Tuning a minibinder against 5-hydroxyisourate hydrolase

The target is 5-hydroxyisourate hydrolase from Myliobatiformes: MTAPRLQHIQHHLVTSEKSNSWERDMSQSPLTTHALNTARGIPAARLAVTVSRLENEGWKEVARGVTNSDGRCPGLLTSQTFIPGIYKMKFATDEYWQSLKVASFYPYVEIVFNISDTSQKYHIALLLNPFSYTTYRGS

The starting binder is an 86-residue miniprotein: QLEIVVVIDVPPGVSLEELETMKSNIRTLKTAAKKQRRSLKTQATTTNDPEERRELEEKVAEYEDLEDHLDQTLAFYDRKIREASQ

This is the structural model for those sequences.
Amino acid sequence: MTAPRLQHIQHHLVTSEKSNSWERDMSQSPLTTHALNTARGIPAARLAVTVSRLENEGWKEVARGVTNSDGRCPGLLTSQTFIPGIYKMKFATDEYWQSLKVASFYPYVEIVFNISDTSQKYHIALLLNPFSYTTYRGS
Amino acid sequence: QLEIVVVIDVPPGVSLEELETMKSNIRTLKTAAKKQRRSLKTQATTTNDPEERRELEEKVAEYEDLEDHLDQTLAFYDRKIREASQ
């Protein structure tokens, strides 16, 4: 069941006449994620995600989003802003569990990785429950 | 080869019933992933647009990886259930 606040901020996306061009733009994103709630057997919807790149002065936020009802975050990054470097994805997992009124162990999850070939796509999966998590890079 | 950073554990004192529930929820995710993968595969074989087919096949691969990971997770819970049953 969709939370009322999320319904009020969702945007209607119009695409080209032959296909959903917004969905194609999202599927062409060079860095994607998919979050699943293993404690309930459902996608992790409304999980806040931030992406940062390491620069000389420290971490610089380059994207942020909130997972949708499928546990995905479309449009998180574009190919125009995706350059080689060290990135991290931060998942606000404590806020997520608090919204479900579930106590949890980790205040957040950060996944740090190095990108050297920006012509490839990278898919980072996160499977979480209140006391553990698993992550892997998709093939 | 998948690059995996795994932090899997169960709470101290978890009961056999709780382990079975955790396993059941993993199986629910696997069933949903398999259904989505099959739907995307059908779409990929039906489309005449090469770019759309490539994008669909990329998503198919994502669900294949997810199903493989969920199978490993199921094996983990099967071991825990067996241990708790002895």

The site is mostly β-strands and loops. The binder's extended N-terminal segment pairs with the target strand running from Y133 to R137. Its first helix lies against target T38 to I42, and its second crosses target L36, L127 and Y136, with charged contacts at target R72 and K121. All structures here are modelled and all effects on binding are computed from them, not measured. Each design mutates the baseline, meaning the best binder so far.

The predicted effect of M22I+T45R on binding is positive. In the first helix, I22 keeps methionine's contact with target F131 and adds target N129, while binder I8 gains a hydrogen bond to target S132. Position 45 has no lasting contact either way, so the branched isoleucine is the likelier contributor, though it is not tested alone. Both mutations enter the baseline.

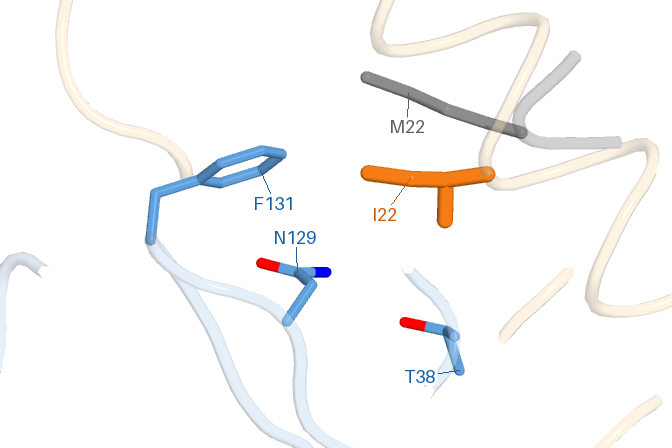
M22I beside target T38, N129 and F131, with the old side chain gray, the new one orange and target residues blue. Here and below, any dashes link polar atoms that lie close in one sampled model; only those that persist from model to model count as bonds in the text.

On this prediction, E3S+L29M+D65E would leave binding about the same. In the first helix, M29 holds target L36 and G41 but loses T38 and I42. In the second, E65 trades contact with target Y136 for hydrogen bonds to S139. Position 3 stays peripheral. Gains and losses may cancel, and the baseline stands.

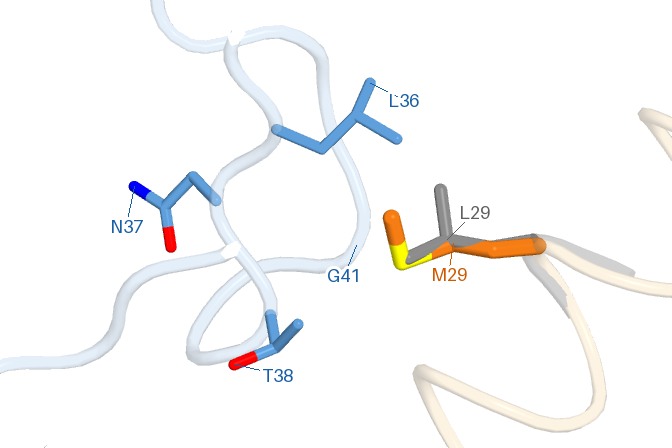
L29M near target L36, N37, T38 and G41, with the old binder overlaid on the new pose.

Checked in silico, D9V+D65E+Y77F looks like a large downgrade. Removing the hydroxyl from Y77, in the second helix, removes its hydrogen bond to target N129. On the binder's strand, V9 settles against target Y106 while I8 loses target Y106 and S132. Since D65E was tolerated in the previous design, suspicion falls on the other two mutations.

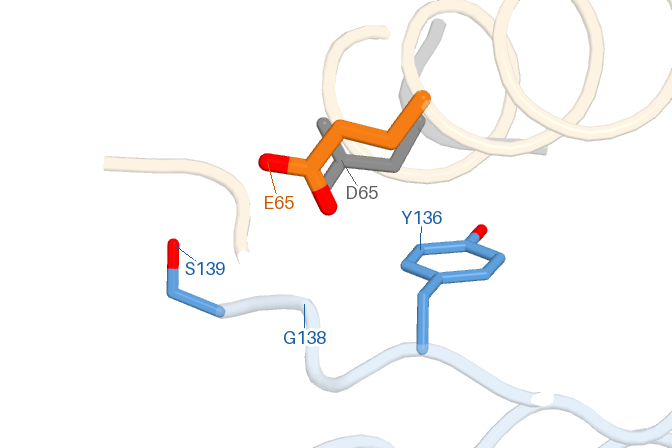
D65E with target Y136, G138 and S139.

Here's the deal with V14A+I26L+D68E: it is predicted to bind far worse. In the baseline, V14 rests on target F131, I26 on target T38, and D68 hydrogen-bonds to target Y136. The variant cannot be placed reliably on the target, so there are no new contacts to explain the drop.

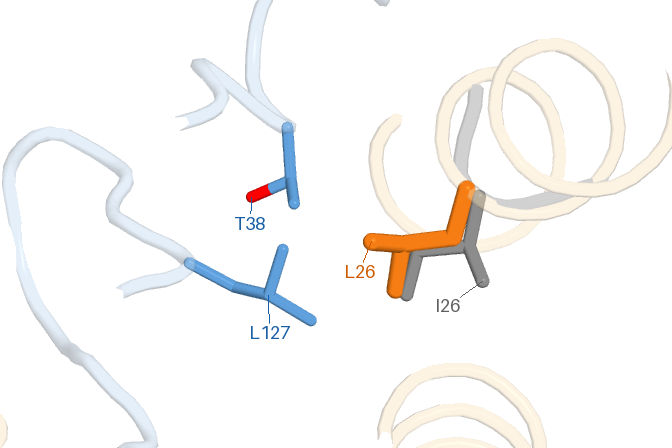
I26L near target T38 and L127, with the variant overlaid on the earlier pose.

I22Y+D65Q is flagged as probably much looser than the baseline in the model. Y22 keeps target F131 but exchanges N129 for A39, and Q65 exchanges target Y136 for hydrogen bonds to S139. Binder I8 again loses target Y106 and S132. Glutamate at 65 once made the same trade without evident cost, so the bulky ring at 22 may be the problem.

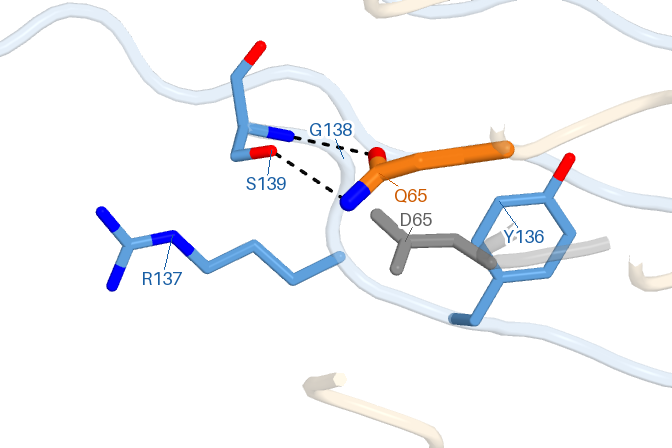
D65Q with target Y136, R137, G138 and S139.

The computed effect of I26Y+L70M on binding is strongly negative. I26 and L70 normally meet target T38 and L127, respectively, from different helices. A large ring and a longer, flexible chain might fit poorly here, but the variant's placement is too uncertain to tell.

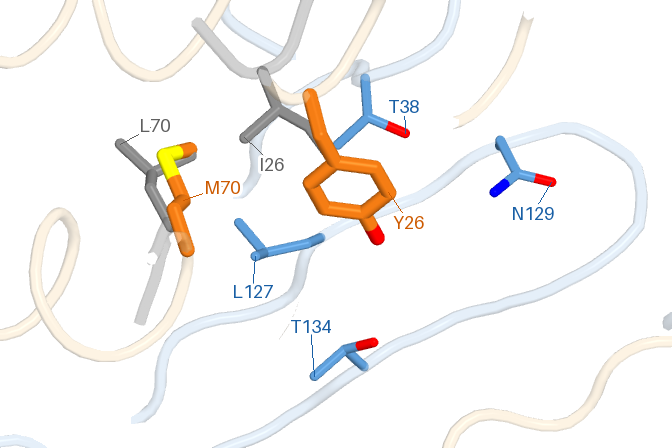
I26Y+L70M with target T38, L127, N129 and T134.

By this prediction, D9N+V10I would make little difference to binding. On the strand, N9 goes beyond aspartate's glancing contacts to meet target F105 and pair with the backbone of target F131. I10 sits against that same phenylalanine, as valine did. Binder I8 loses its hydrogen bond to target S132, perhaps offsetting the gain. Neither mutation is kept.

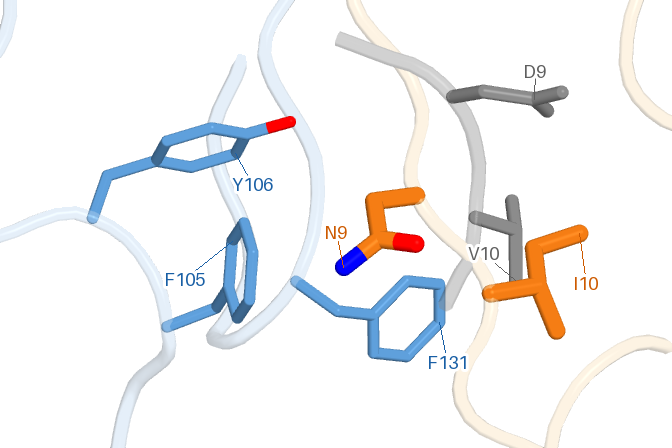
D9N+V10I near target F105, Y106 and F131, with the old binder overlaid on the new pose.

In silico, V5N+D9P+H69T looks like a major downgrade. From the second helix, H69 spreads over target A125 to L127 and T134 to Y136, hydrogen-bonding to T134. The shorter threonine retains only target Y136. N5 preserves the backbone bond to target T135, and position 9 remains marginal. Losing the histidine ring is a plausible cause, though proline could also distort the strand.

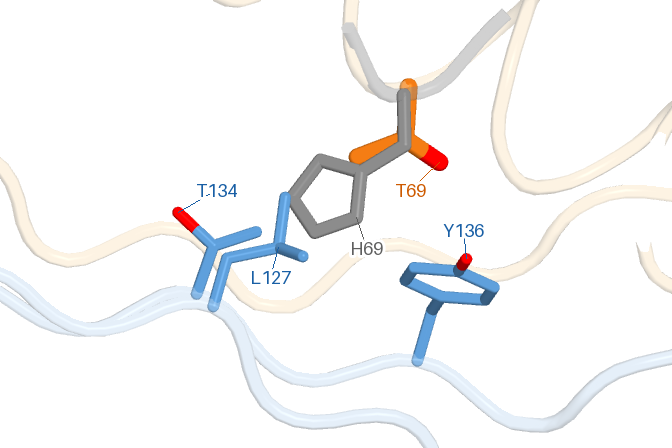
H69T near target L127, T134 and Y136, with the old binder overlaid on the new pose.

The story with L2M+I8L is that it is expected to bind worse. L8 keeps target Y106 and the hydrogen bond to S132 but loses Y133, while M2 gains a firmer contact than leucine had, at target Y136. These small changes explain little. One possibility is that β-branched isoleucine suits the strand better than leucine does.

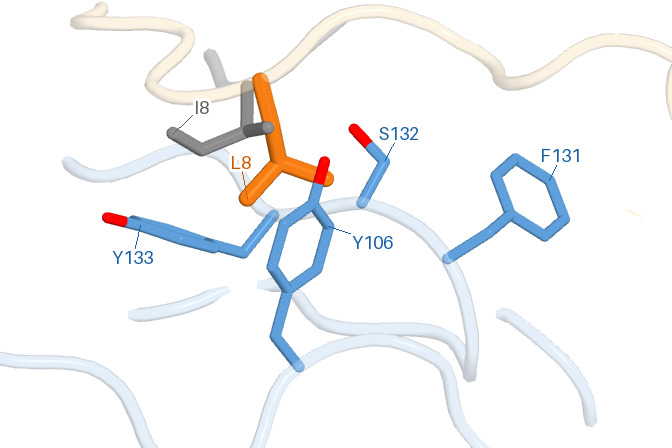
I8L near target Y106, F131, S132 and Y133, with the old binder overlaid on the new pose.

The model flags L2F+E62P as probably far looser than the baseline. E62 forms a salt bridge with target R72 and leans on target H123, and proline does neither. The binder shifts, and its E58 loses a salt bridge to target K121. With F2 only grazing target R137, the likely cause is the lost charge, together with proline's tendency to disrupt a helix.

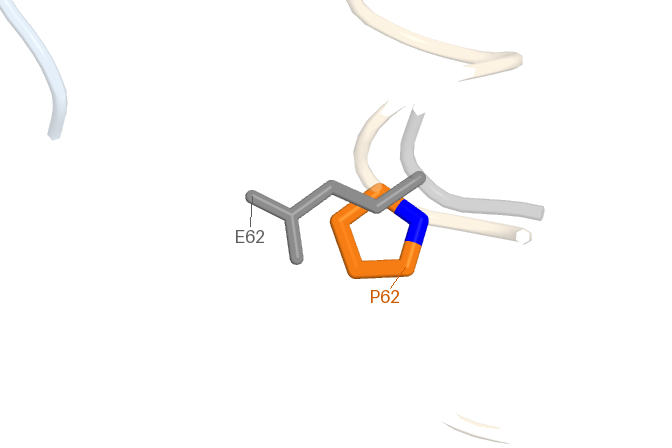
E62P, with the old binder overlaid on the new pose and no target residue near enough to draw.

The predicted effect of V6P+H69K+T73V on binding is negative. K69 reaches target T134 and Y136 but lacks histidine's broad coverage and hydrogen bond. One helical turn away, V73 has no hydroxyl to maintain threonine's bond to target T134. Position 6 stays in faint contact, while binder I8 loses its hold. Both helix mutations remove polar partners from target T134, which may contribute.

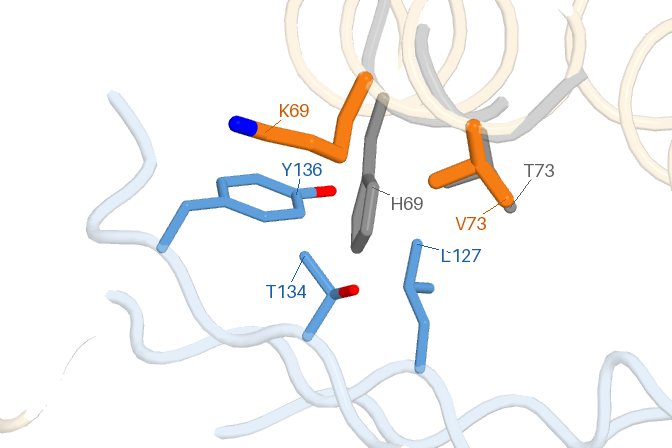
H69K+T73V near target L127, T134 and Y136, with the old binder overlaid on the new pose.

On this prediction, V7I+P11A would make binding stronger. In the loop after the strand, A11 keeps target F131, adds F105 and forms a backbone hydrogen bond with F131. Alanine has the backbone NH that proline lacks, which may permit this pairing. I7 still contacts target T134, and binder I4 and V6 gain backbone bonds to target R137 and T135. Both mutations join the baseline.

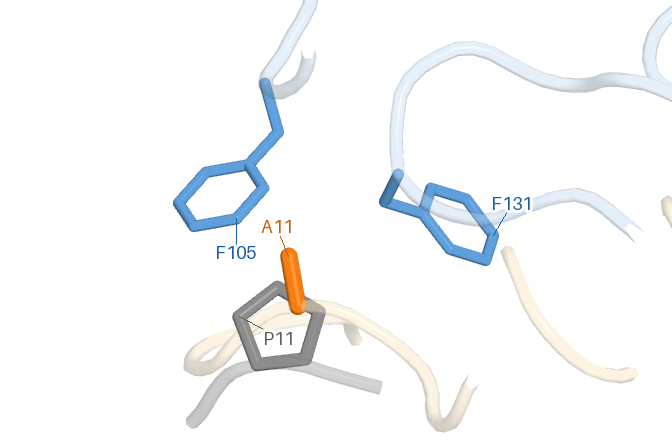
P11A with target F105 and F131.

Checked computationally, V10E+L70F looks like a steep downgrade. E10 gives up valine's contact with target F131, plausibly because a charge suits that aromatic surface poorly. F70 engages target L36 and L127, where leucine only brushed L127, but binder L29 loses target L36. The ring may simply displace a neighbor.

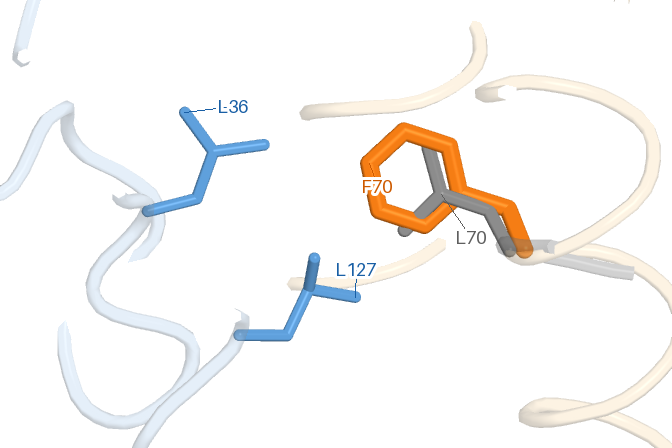
L70F with target L36 and L127.

As for E62K+Y77N, it is predicted to bind much worse. Lysine puts a positive charge where glutamate paired with target R72, and asparagine is probably too short to reproduce tyrosine's bond to target N129. Both explanations are inferred from the baseline, since the variant finds no dependable binding position.

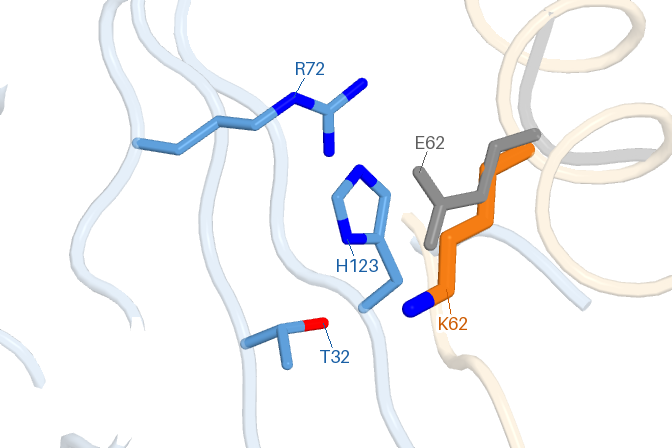
E62K near target T32, R72 and H123, with the variant overlaid on the earlier pose.

L29N+L66I+Y77M is flagged in the model as probably far looser than the baseline. No trustworthy arrangement emerges. Asparagine brings a polar group to where L29 met target L36 and I42, isoleucine reshapes the side chain lying on target L36 and Y136, and methionine lacks tyrosine's hydroxyl for target N129. Any of these could matter.

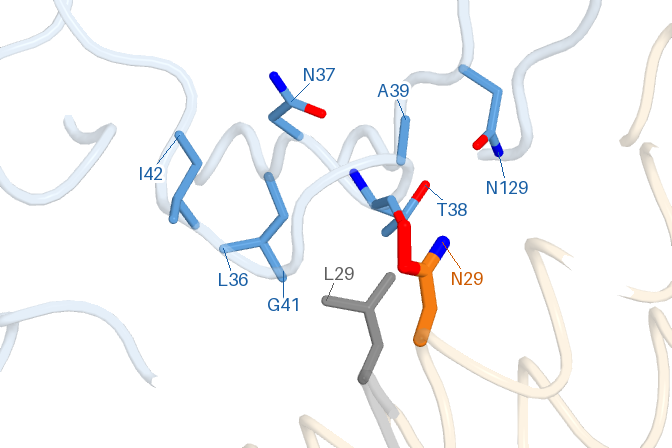
L29N with target L36, N37, T38, A39, G41, I42 and N129.

The modelled effect of E51K+L66A+Y77S on binding is strongly negative. Again the complex is too uncertain to read. E51 only skims target Q28 in the baseline, so the likelier losses are L66's hydrophobic bulk against target L36 and Y136, and Y77's reach to target N129.

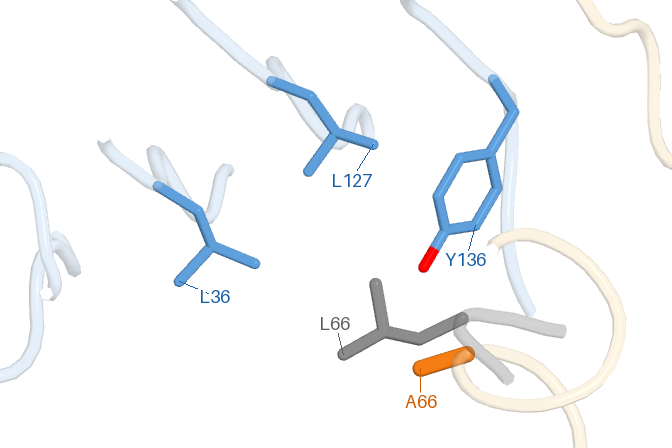
L66A with target L36, L127 and Y136.

As predicted here, L29I+E55I would leave binding essentially unchanged. I29 retains target T38 and G41 but loses L36 and I42. In the second helix, I55 replaces hydrogen bonds to target S27 and Q28 with a contact at R24. A new salt bridge from binder E3 to target R137 may help compensate. The baseline stays.

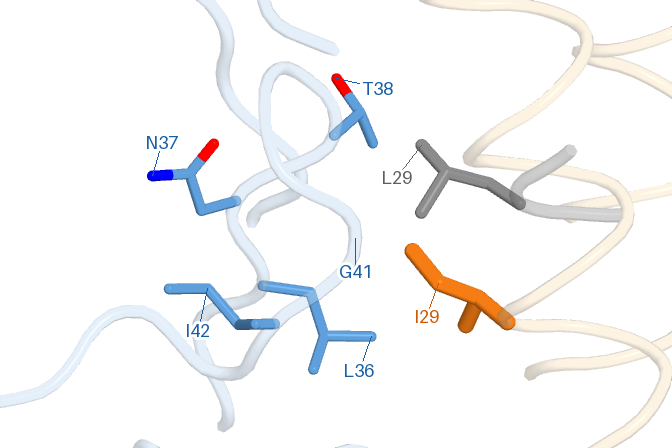
L29I with target L36, N37, T38, G41 and I42.

Checked in silico, V14L+I26H+L29M looks like an upgrade. L14 keeps target F131, H26 keeps target T38, and M29 holds target L36, T38 and G41 while losing I42. The binder shifts, so that I7 replaces V6 as the backbone partner of target T135. The mutated residues' own contacts do not explain the gain, which may come from this repositioning. All three mutations are kept.

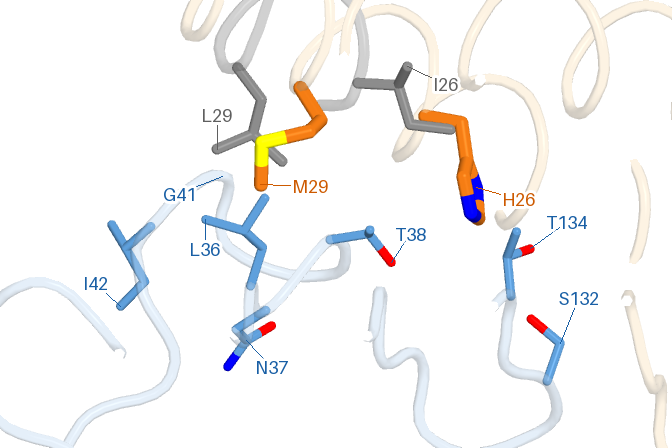
L29M and I26H with target L36, N37, T38, G41, I42, S132 and T134.

The best design overall carries V7I+P11A+V14L+I22 in place of M22+I26H+L29M+T45R. Its modelled interface is confident, and it is predicted to bind far better than the start: QLEIVVIIDVAPGLSLEELETIKSNHRTMKTAAKKQRRSLKTQARTTNDPEERRELEEKVAEYEDLEDHLDQTLAFYDRKIREASQ

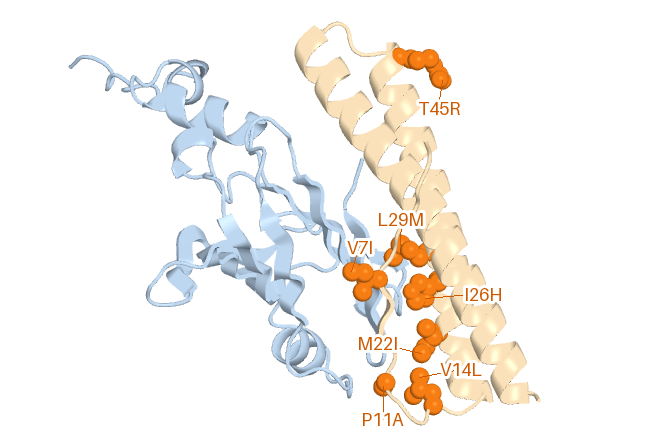
The final complex, with the target pale blue, the binder pale orange and side chains that differ from the start as orange spheres.

The predictions favor a binder that pairs its backbone with target F131, Y133 and T135, here through positions 11, 9 and 7. The preferred segment has isoleucine at 7 and 8 and alanine rather than proline at 11. Around target F131 and N129, they favor aliphatic side chains: valine or isoleucine at 10, leucine at 14 and isoleucine at 22. Every mutation was tested in company, so these individual preferences remain inferences.

On the helices, the predictions favor hydrophobic residues over target L36 and L127, with leucine at 66 and 70 and some freedom among methionine, leucine and isoleucine at 29. They also favor glutamate at 62 opposite target R72, histidine at 69 against target Y136, and tyrosine at 77 within hydrogen-bonding reach of target N129 or S132. Isoleucine or histidine serves at 26, beside target T38. The changes to avoid are those found in designs with much weaker predicted binding: charged or polar residues at 10 and 29, tyrosine at 22 or 26, phenylalanine at 70, and replacements for binder E62, L66, H69 or Y77.